Engineer: The target is a Zn ribbon-containing RNA-binding protein from Flavobacteriales, or possibly one domain of it: MKKSNEMSLGDAIQAFLKTNELDEKLLETEIYARWEELAGNAINLKTNKVKVEKGILTVYVNSSVVRNELSLRRSELLERVNLKLRGKGNLKGIQIK

The starting design is a 94-residue minibinder: NLKELLEERVELLKELIEIAEAAGDGNDYDGAIKAVKKVKKKVEKLLDKAKEEYKTADEEEKPGYKNLIEDLEDMIKKIEQLIEMIERMKEEHS

Backbone model:
Amino acid sequence: MKKSNEMSLGDAIQAFLKTNELDEKLLETEIYARWEELAGNAINLKTNKVKVEKGILTVYVNSSVVRNELSLRRSELLERVNLKLRGKGNLKGIQIK
Amino acid sequence: NLKELLEERVELLKELIEIAEAAGDGNDYDGAIKAVKKVKKKVEKLLDKAKEEYKTADEEEKPGYKNLIEDLEDMIKKIEQLIEMIERMKEEHS
């Protein structure tokens, strides 16, 4: 029927936001706000920003030492972040830049 | 500071989600367009703030501001596309 091929206004707006990854921007900001809790003080102090895109968390750091440390601990950090998000999101991976 | 600007962006994203929820199964296309345009104006003001703070930011902070500026410019473009989508829905259901 029409309902299966026709979206409500609310559904269309929400689908648009999801397709354009705007809902991931909310997750991204929550991760950044809690970054000291998630990654620790030393890493947090050297982090410029974080970005979530297609389930990948990208962490931008301004220290080669921190970048190397994060790269070595990618899997541990991913597991920790997903645990602490408690169902708000489920990241597929982490990139360090 | 950059963290405060990021928090403002979160609030604007939440406003878009709230507009979707308020629209629901209704047919108030004009109300939705008006609400989304209001959010667009707020994002434009936030972009202006980010550009101003970028000018005086420390070199260590500049990349973060630049990334925020790029994200806000992208958000405005996507909001414009959202408005166009709602306008097309309005015309198709007129």

Where do the two meet?

Analyst: Along a mostly helical stretch of the target. Binder helix 1 runs past the target's Tyr32, Thr29, Leu26 and Leu22 and on toward Ile13 and Leu9. Binder helix 3 covers the target's Leu9, Ala12, Ile13 and Phe16, and forms a salt bridge with its Lys25. All the structures and outcomes we discuss are computed predictions, with no experimental check behind them.

Engineer: The first round makes the binder mutation Asp58→Glu. What happens?

Analyst: Predicted binding is essentially unchanged. Position 58 lies in a binder loop, and neither acid makes a lasting contact with the target. Glutamate keeps the charge and only adds a methylene group. The starting design remains the best design so far.

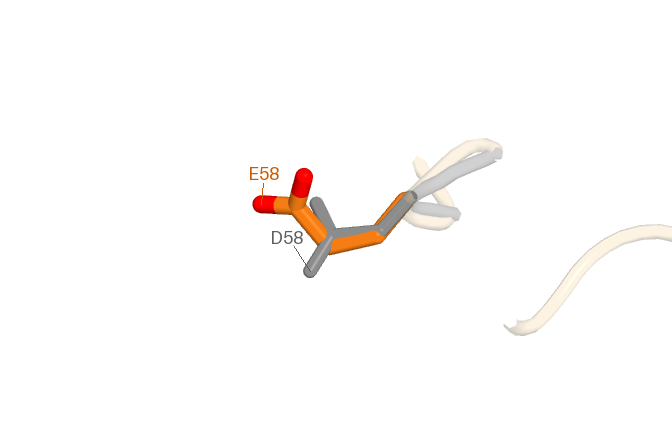
Asp58→Glu, with the old binder laid onto the new pose and no target residue near enough to draw; close-ups show the old side chain in gray, the new one in orange and target residues in blue. In every panel, a dashed line is a polar contact in that particular model; the discussion ignores those that don't recur across predictions.

Engineer: What if Asp58→Glu comes together with Leu2→Phe?

Analyst: That pair comes out far ahead in the prediction, and both mutations are carried forward. At the start of binder helix 1, Leu2 has no stable partner, whereas Phe2 rests against the target's Tyr32. The binder's Leu6 also gains contact with target Ala33, while its Arg9 loses a hydrogen bond to target Thr29. Glu58 still makes no contact and did little alone, so the phenylalanine is the likely cause, perhaps because its ring reaches farther and offers the tyrosine a broad surface.

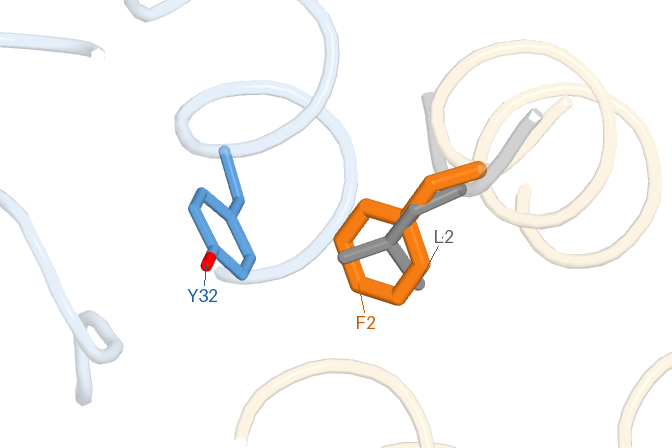
Leu2→Phe beside the target's Tyr32, with the old binder laid onto the new pose.

Engineer: How does Val36→Thr fare on top of that?

Analyst: It ranks higher and becomes part of the best design so far. Position 36 is in binder helix 2, and threonine keeps valine's branched shape while replacing a methyl with a hydroxyl. Neither residue engages the target, so the contacts don't explain the gain.

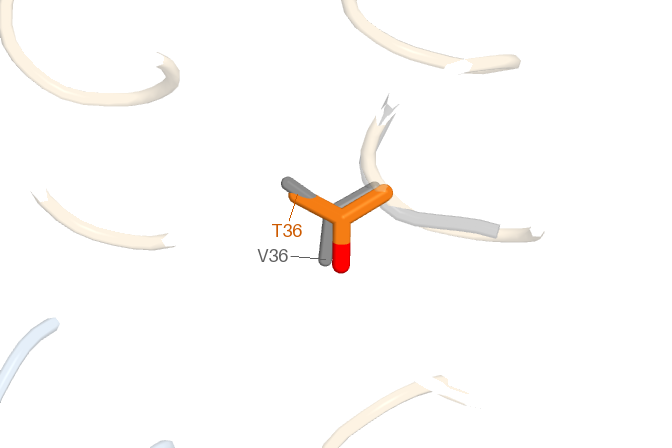
Val36→Thr, with no target residue close enough to be drawn.

Engineer: The next round combines Leu16→Phe and Ala20→Arg, both in helix 1. What is the result?

Analyst: The calculation has no real preference, and neither is kept. Binder position 16 trades the target's Leu17 for its Leu22. Arg20 lies against target Ile13 and Gln14, as the alanine does, and adds a hydrogen bond to Gln14. Elsewhere, binder Lys3 bonds to the backbone of target Ala33, and binder Ile17 meets target Leu22 and Leu26. However, the binder's Leu6 leaves target Thr29, and its Arg9 moves off target Lys25. The gains and losses may simply cancel.

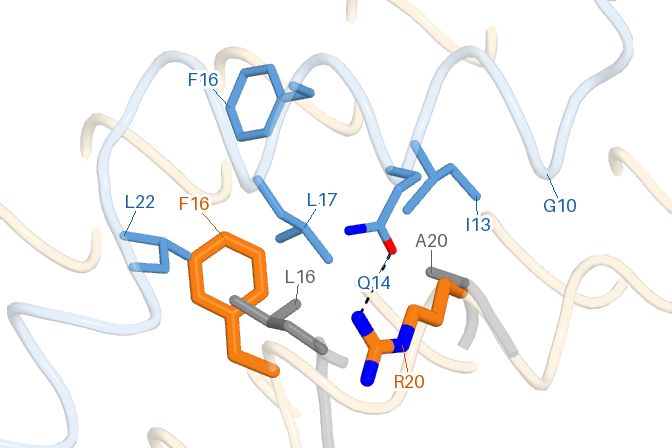
Leu16→Phe and Ala20→Arg, with the target's Gly10, Ile13, Gln14, Phe16, Leu17 and Leu22.

Engineer: And Val10→Phe, in the same helix?

Analyst: Predicted affinity decreases sharply, so valine stays. Val10 sits against the target's Leu26, Thr29 and Glu30, and the phenylalanine keeps only Leu26. The damage extends along the helix: binder Phe2, Leu6 and Arg9 lose target Tyr32, Ala33 and Thr29, respectively. That suggests the ring is too large for this space and pushes the beginning of helix 1 away.

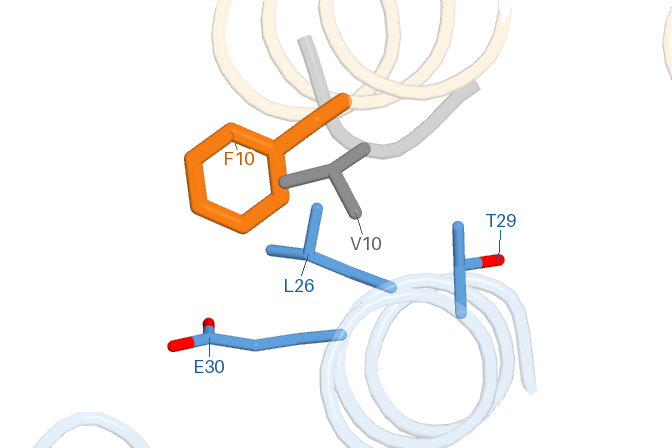
Val10→Phe, with the target's Leu26, Thr29 and Glu30.

Engineer: What about Leu13→Tyr, one turn along?

Analyst: It is strongly disfavored by the calculation and is dropped. Tyrosine touches the same target residues as leucine, namely Leu22, Lys25 and Leu26, but its neighbors suffer. Binder Leu6 comes off target Thr29, Arg9 no longer lies against target Lys25, and binder Lys14 loses target Leu26, although Arg9 regains its hydrogen bond to Thr29. A longer, rigid side chain with a polar tip probably fits this largely nonpolar patch poorly and disturbs the seating of the helix.

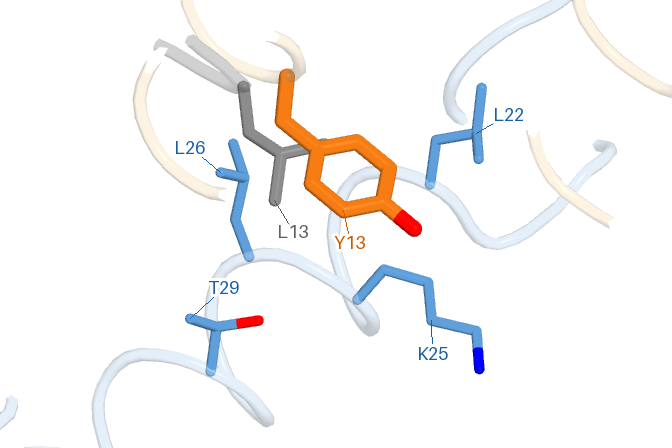
Leu13→Tyr among the target's Leu22, Lys25, Leu26 and Thr29.

Engineer: Over in helix 3, what does Leu82→Glu do?

Analyst: Predicted binding is reduced, and leucine is retained. Leu82 contacts the target's Ile13 and Phe16, while glutamate holds on to Phe16 alone. Besides covering less of the hydrophobic surface, a carboxylate there would likely have to shed water with no polar partner to compensate.

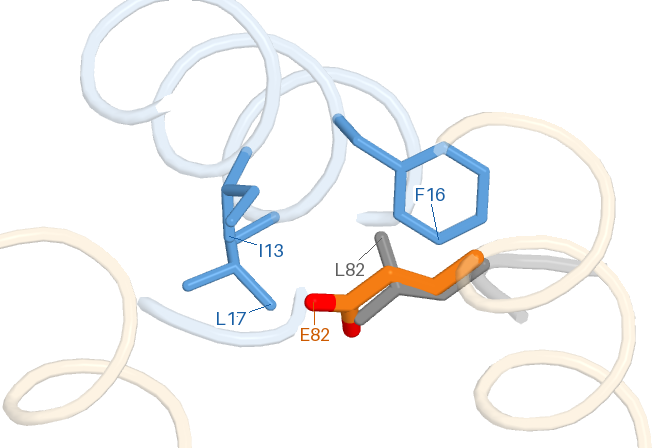
Leu82→Glu, with the target's Ile13, Phe16 and Leu17.

Engineer: This round tries Phe2→Leu, restoring the original residue. How does it compare?

Analyst: It comes out behind in the prediction, so Phe2 stays. Leucine only grazes the target's Tyr32, and the return of the hydrogen bond between binder Arg9 and target Thr29 doesn't make up for it. Because the binder's Glu58 and Thr36 are still present, this isolates position 2 and supports the idea that the aromatic contact matters.

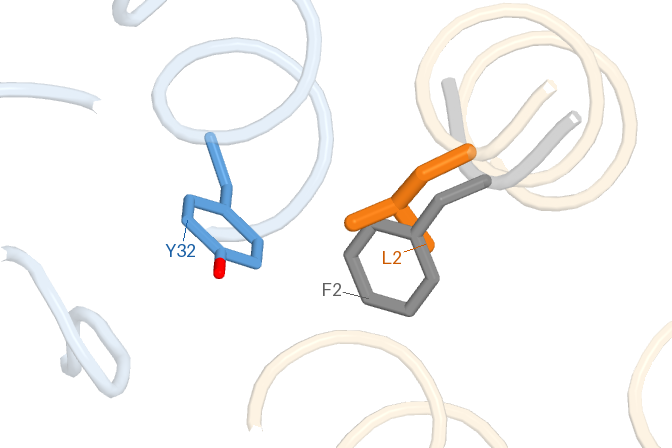
Phe2→Leu next to the target's Tyr32.

Engineer: What comes of Arg9→Lys in helix 1?

Analyst: Predicted binding is improved, making this the best design so far. Both side chains lie against the target's Lys25 and Thr29, and both put a positive charge near that of Lys25. The binder's Lys9 adds a hydrogen bond to Thr29, and its Lys78 gains contact with target Leu22. Lysine may fit more easily than arginine with its wide guanidinium group. The hydrogen bond is a doubtful explanation alone, since arginine also forms it in designs that rank lower.

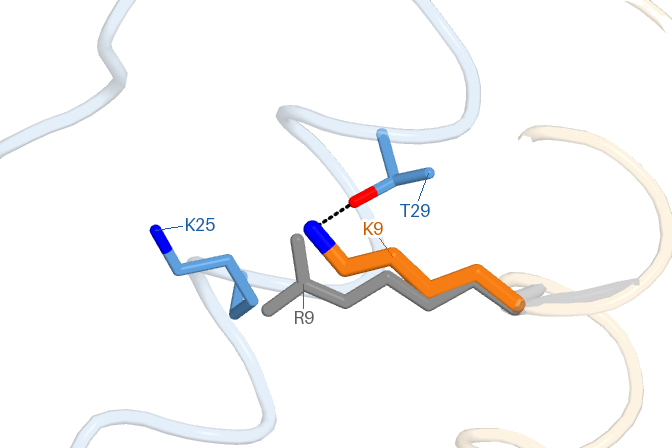
Arg9→Lys, with the target's Lys25 and Thr29.

Engineer: And Glu92→Ala, near the end of helix 3?

Analyst: The ranking hardly moves, and the mutation is not adopted. Neither residue has a persistent contact with the target, so removing this charge makes no evident difference to the interface.

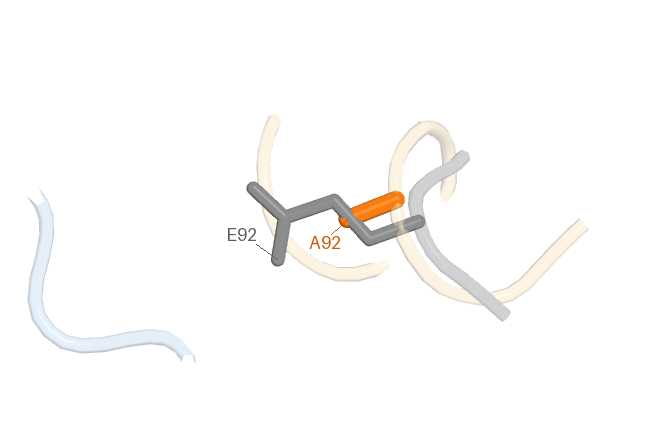
Glu92→Ala, with no target residue within drawing range.

Engineer: How about Leu5→Ala together with Tyr54→Lys?

Analyst: Predicted affinity stays about level, so both are left behind. These positions, in binder helices 1 and 2, have no steady hold on the target before or after. That may be why such substantial changes in size and charge pass unnoticed.

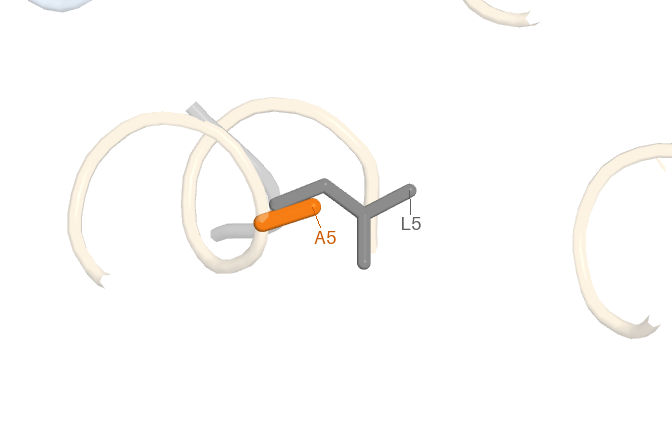
Leu5→Ala, with no target residue near enough to appear.

Engineer: What does His93→Arg give?

Analyst: It ranks about the same, and histidine stays. At the tip of binder helix 3, His93 has no regular partner. Arginine reaches the target's Glu6, lying against it and forming a salt bridge, and also hydrogen-bonds to the backbone of target Met7. These contacts are at the edge of the site, where competition from water and the cost of fixing a flexible side chain may offset them.

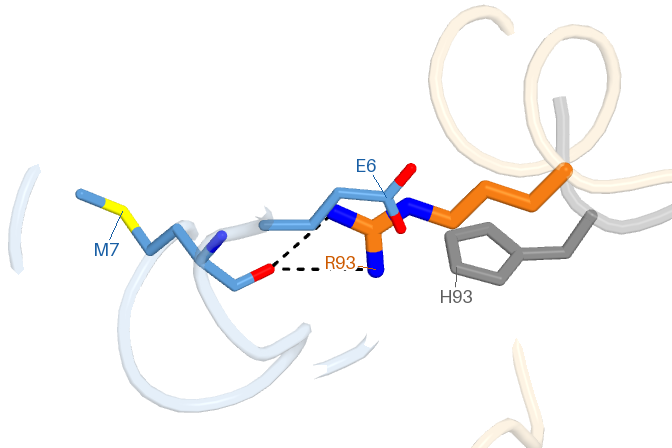
His93→Arg, with the target's Glu6 and Met7.

Engineer: Back at binder position 9, how does Lys9→Gln do?

Analyst: It finishes roughly even in the prediction, so lysine is kept. Glutamine still touches the target's Thr29 but gives up the hydrogen bond. It also loses contact with target Lys25, along with the repulsion between like charges. So neither the positive charge nor that bond appears essential. What lysine and glutamine share is being smaller than arginine, which could account for all three results.

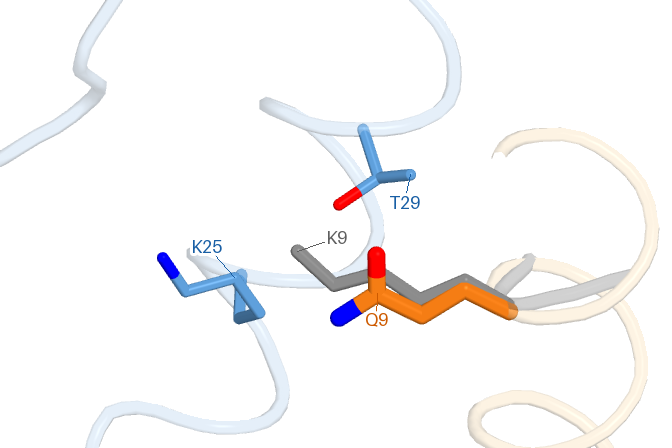
Lys9→Gln, with the target's Lys25 and Thr29.

Engineer: The next round pairs Ile19→Thr in helix 1 with Asp71→Tyr in helix 3. Where does it land?

Analyst: Far lower in the ranking, and neither mutation survives. Binder position 19 just brushes target Ile13 either way. Tyr71 still leans on the target's Lys25 but cannot make aspartate's salt bridge, although it does remove a repulsion with target Glu28. The binder's Lys9 and Leu13 also lose Lys25, while its Ile17 picks up target Leu17. Asp71 plausibly holds that lysine in place for its neighbors. Still, threonine could weaken helix 1, and the two effects are not separated.

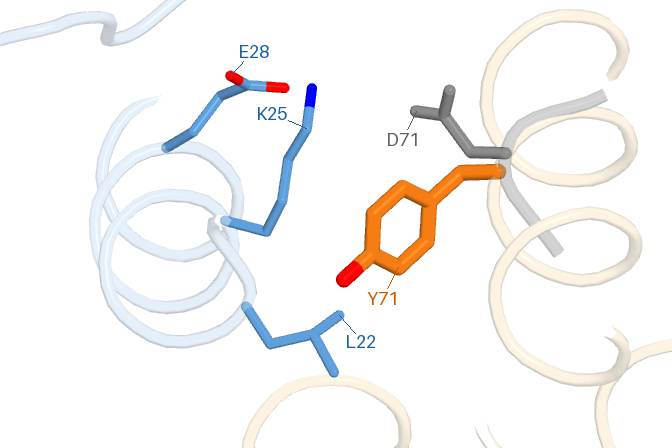
Asp71→Tyr, with the target's Leu22, Lys25 and Glu28.

Engineer: What happens with Met85→Arg?

Analyst: Predicted binding is about unchanged, and methionine remains. From binder helix 3, Met85 covers the target's Ala12, Ile13 and Phe16, whereas arginine only skims Ala12. The contacts don't explain why that loss costs so little. Possibly the long side chain turns its charge toward water while neighboring binder residues keep the patch covered.

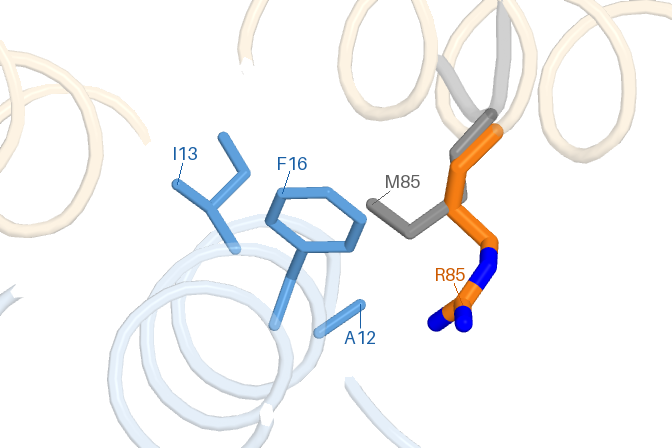
Met85→Arg, with the target's Ala12, Ile13 and Phe16.

Engineer: And Glu7→Asp in helix 1?

Analyst: The calculation neither favors nor disfavors it, so it isn't carried forward. Both acids make only glancing contact with the target's Ala33, and shortening the side chain seems to give up little.

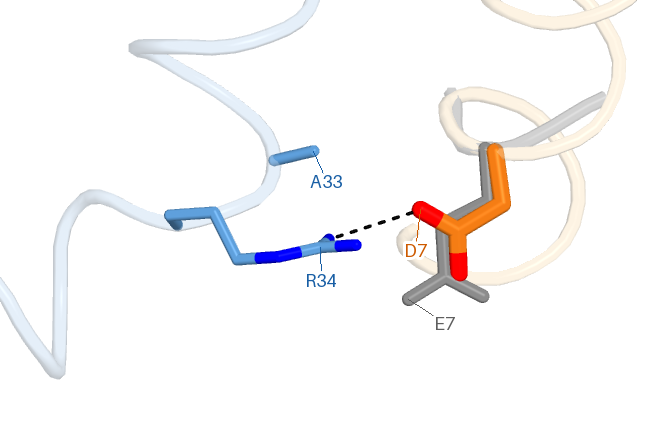
Glu7→Asp near the target's Ala33 and Arg34.

Engineer: What about Gly64→Leu with Glu80→Lys, both in helix 3?

Analyst: They rank alongside the best design so far, which stays as it is. Leucine reaches the target's Asn48, where glycine has no side chain to offer, and binder position 80 has no settled contact with either charge. A peripheral touch between leucine and a polar residue may be worth little, though neither mutation is tested alone.

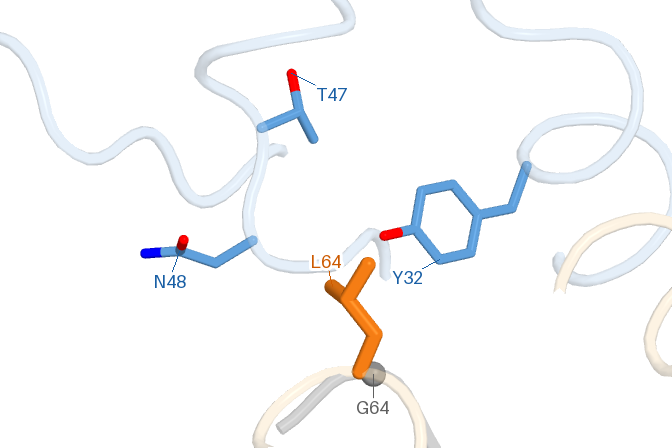
Gly64→Leu, with the target's Tyr32, Thr47 and Asn48.

Engineer: Which design is best overall?

Analyst: The one carrying Leu2→Phe, Arg9→Lys, Val36→Thr and Asp58→Glu: NFKELLEEKVELLKELIEIAEAAGDGNDYDGAIKATKKVKKKVEKLLDKAKEEYKTAEEEEKPGYKNLIEDLEDMIKKIEQLIEMIERMKEEHS

It ranks far higher than the starting design, and its interface is predicted with confidence.

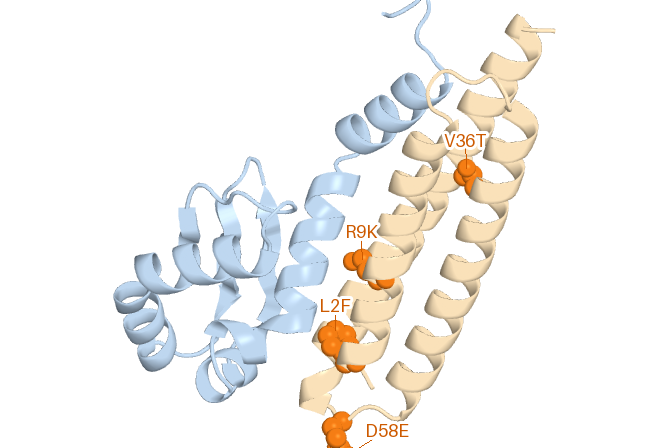
The whole final complex, with the target in pale blue, the binder in pale orange and the side chains that differ from the start as orange spheres.

Engineer: So what does this target want from a binder?

Analyst: The predictions favor a closely fitted, mostly nonpolar face built from helices 1 and 3. On binder helix 1, that means an aromatic Phe2 against target Tyr32, a compact Val10 against target Leu26 and Thr29, and an aliphatic Leu13 against target Leu22, Lys25 and Leu26. The aromatic replacements tried at 10 and 13 are heavily disfavored. At binder position 9, lysine is preferred to arginine, and glutamine does about as well as lysine.

On helix 3, the predictions favor hydrophobic Leu82 over an acid against target Ile13 and Phe16. The binder's Met85, Ile86 and Met89 extend that face, though position 85 tolerates arginine and the other two are untested. Binder Asp71 looks worth keeping opposite target Lys25, with the caveat that the evidence comes from a paired mutation. Away from the interface, binder Thr36 is favored for reasons the contacts leave open. Extra contacts at the rim, such as those to target Glu6 or Asn48, bring no clear predicted gain. The main things to avoid are added bulk where helix 1 already fits snugly and a negative charge against the target's hydrophobic patch.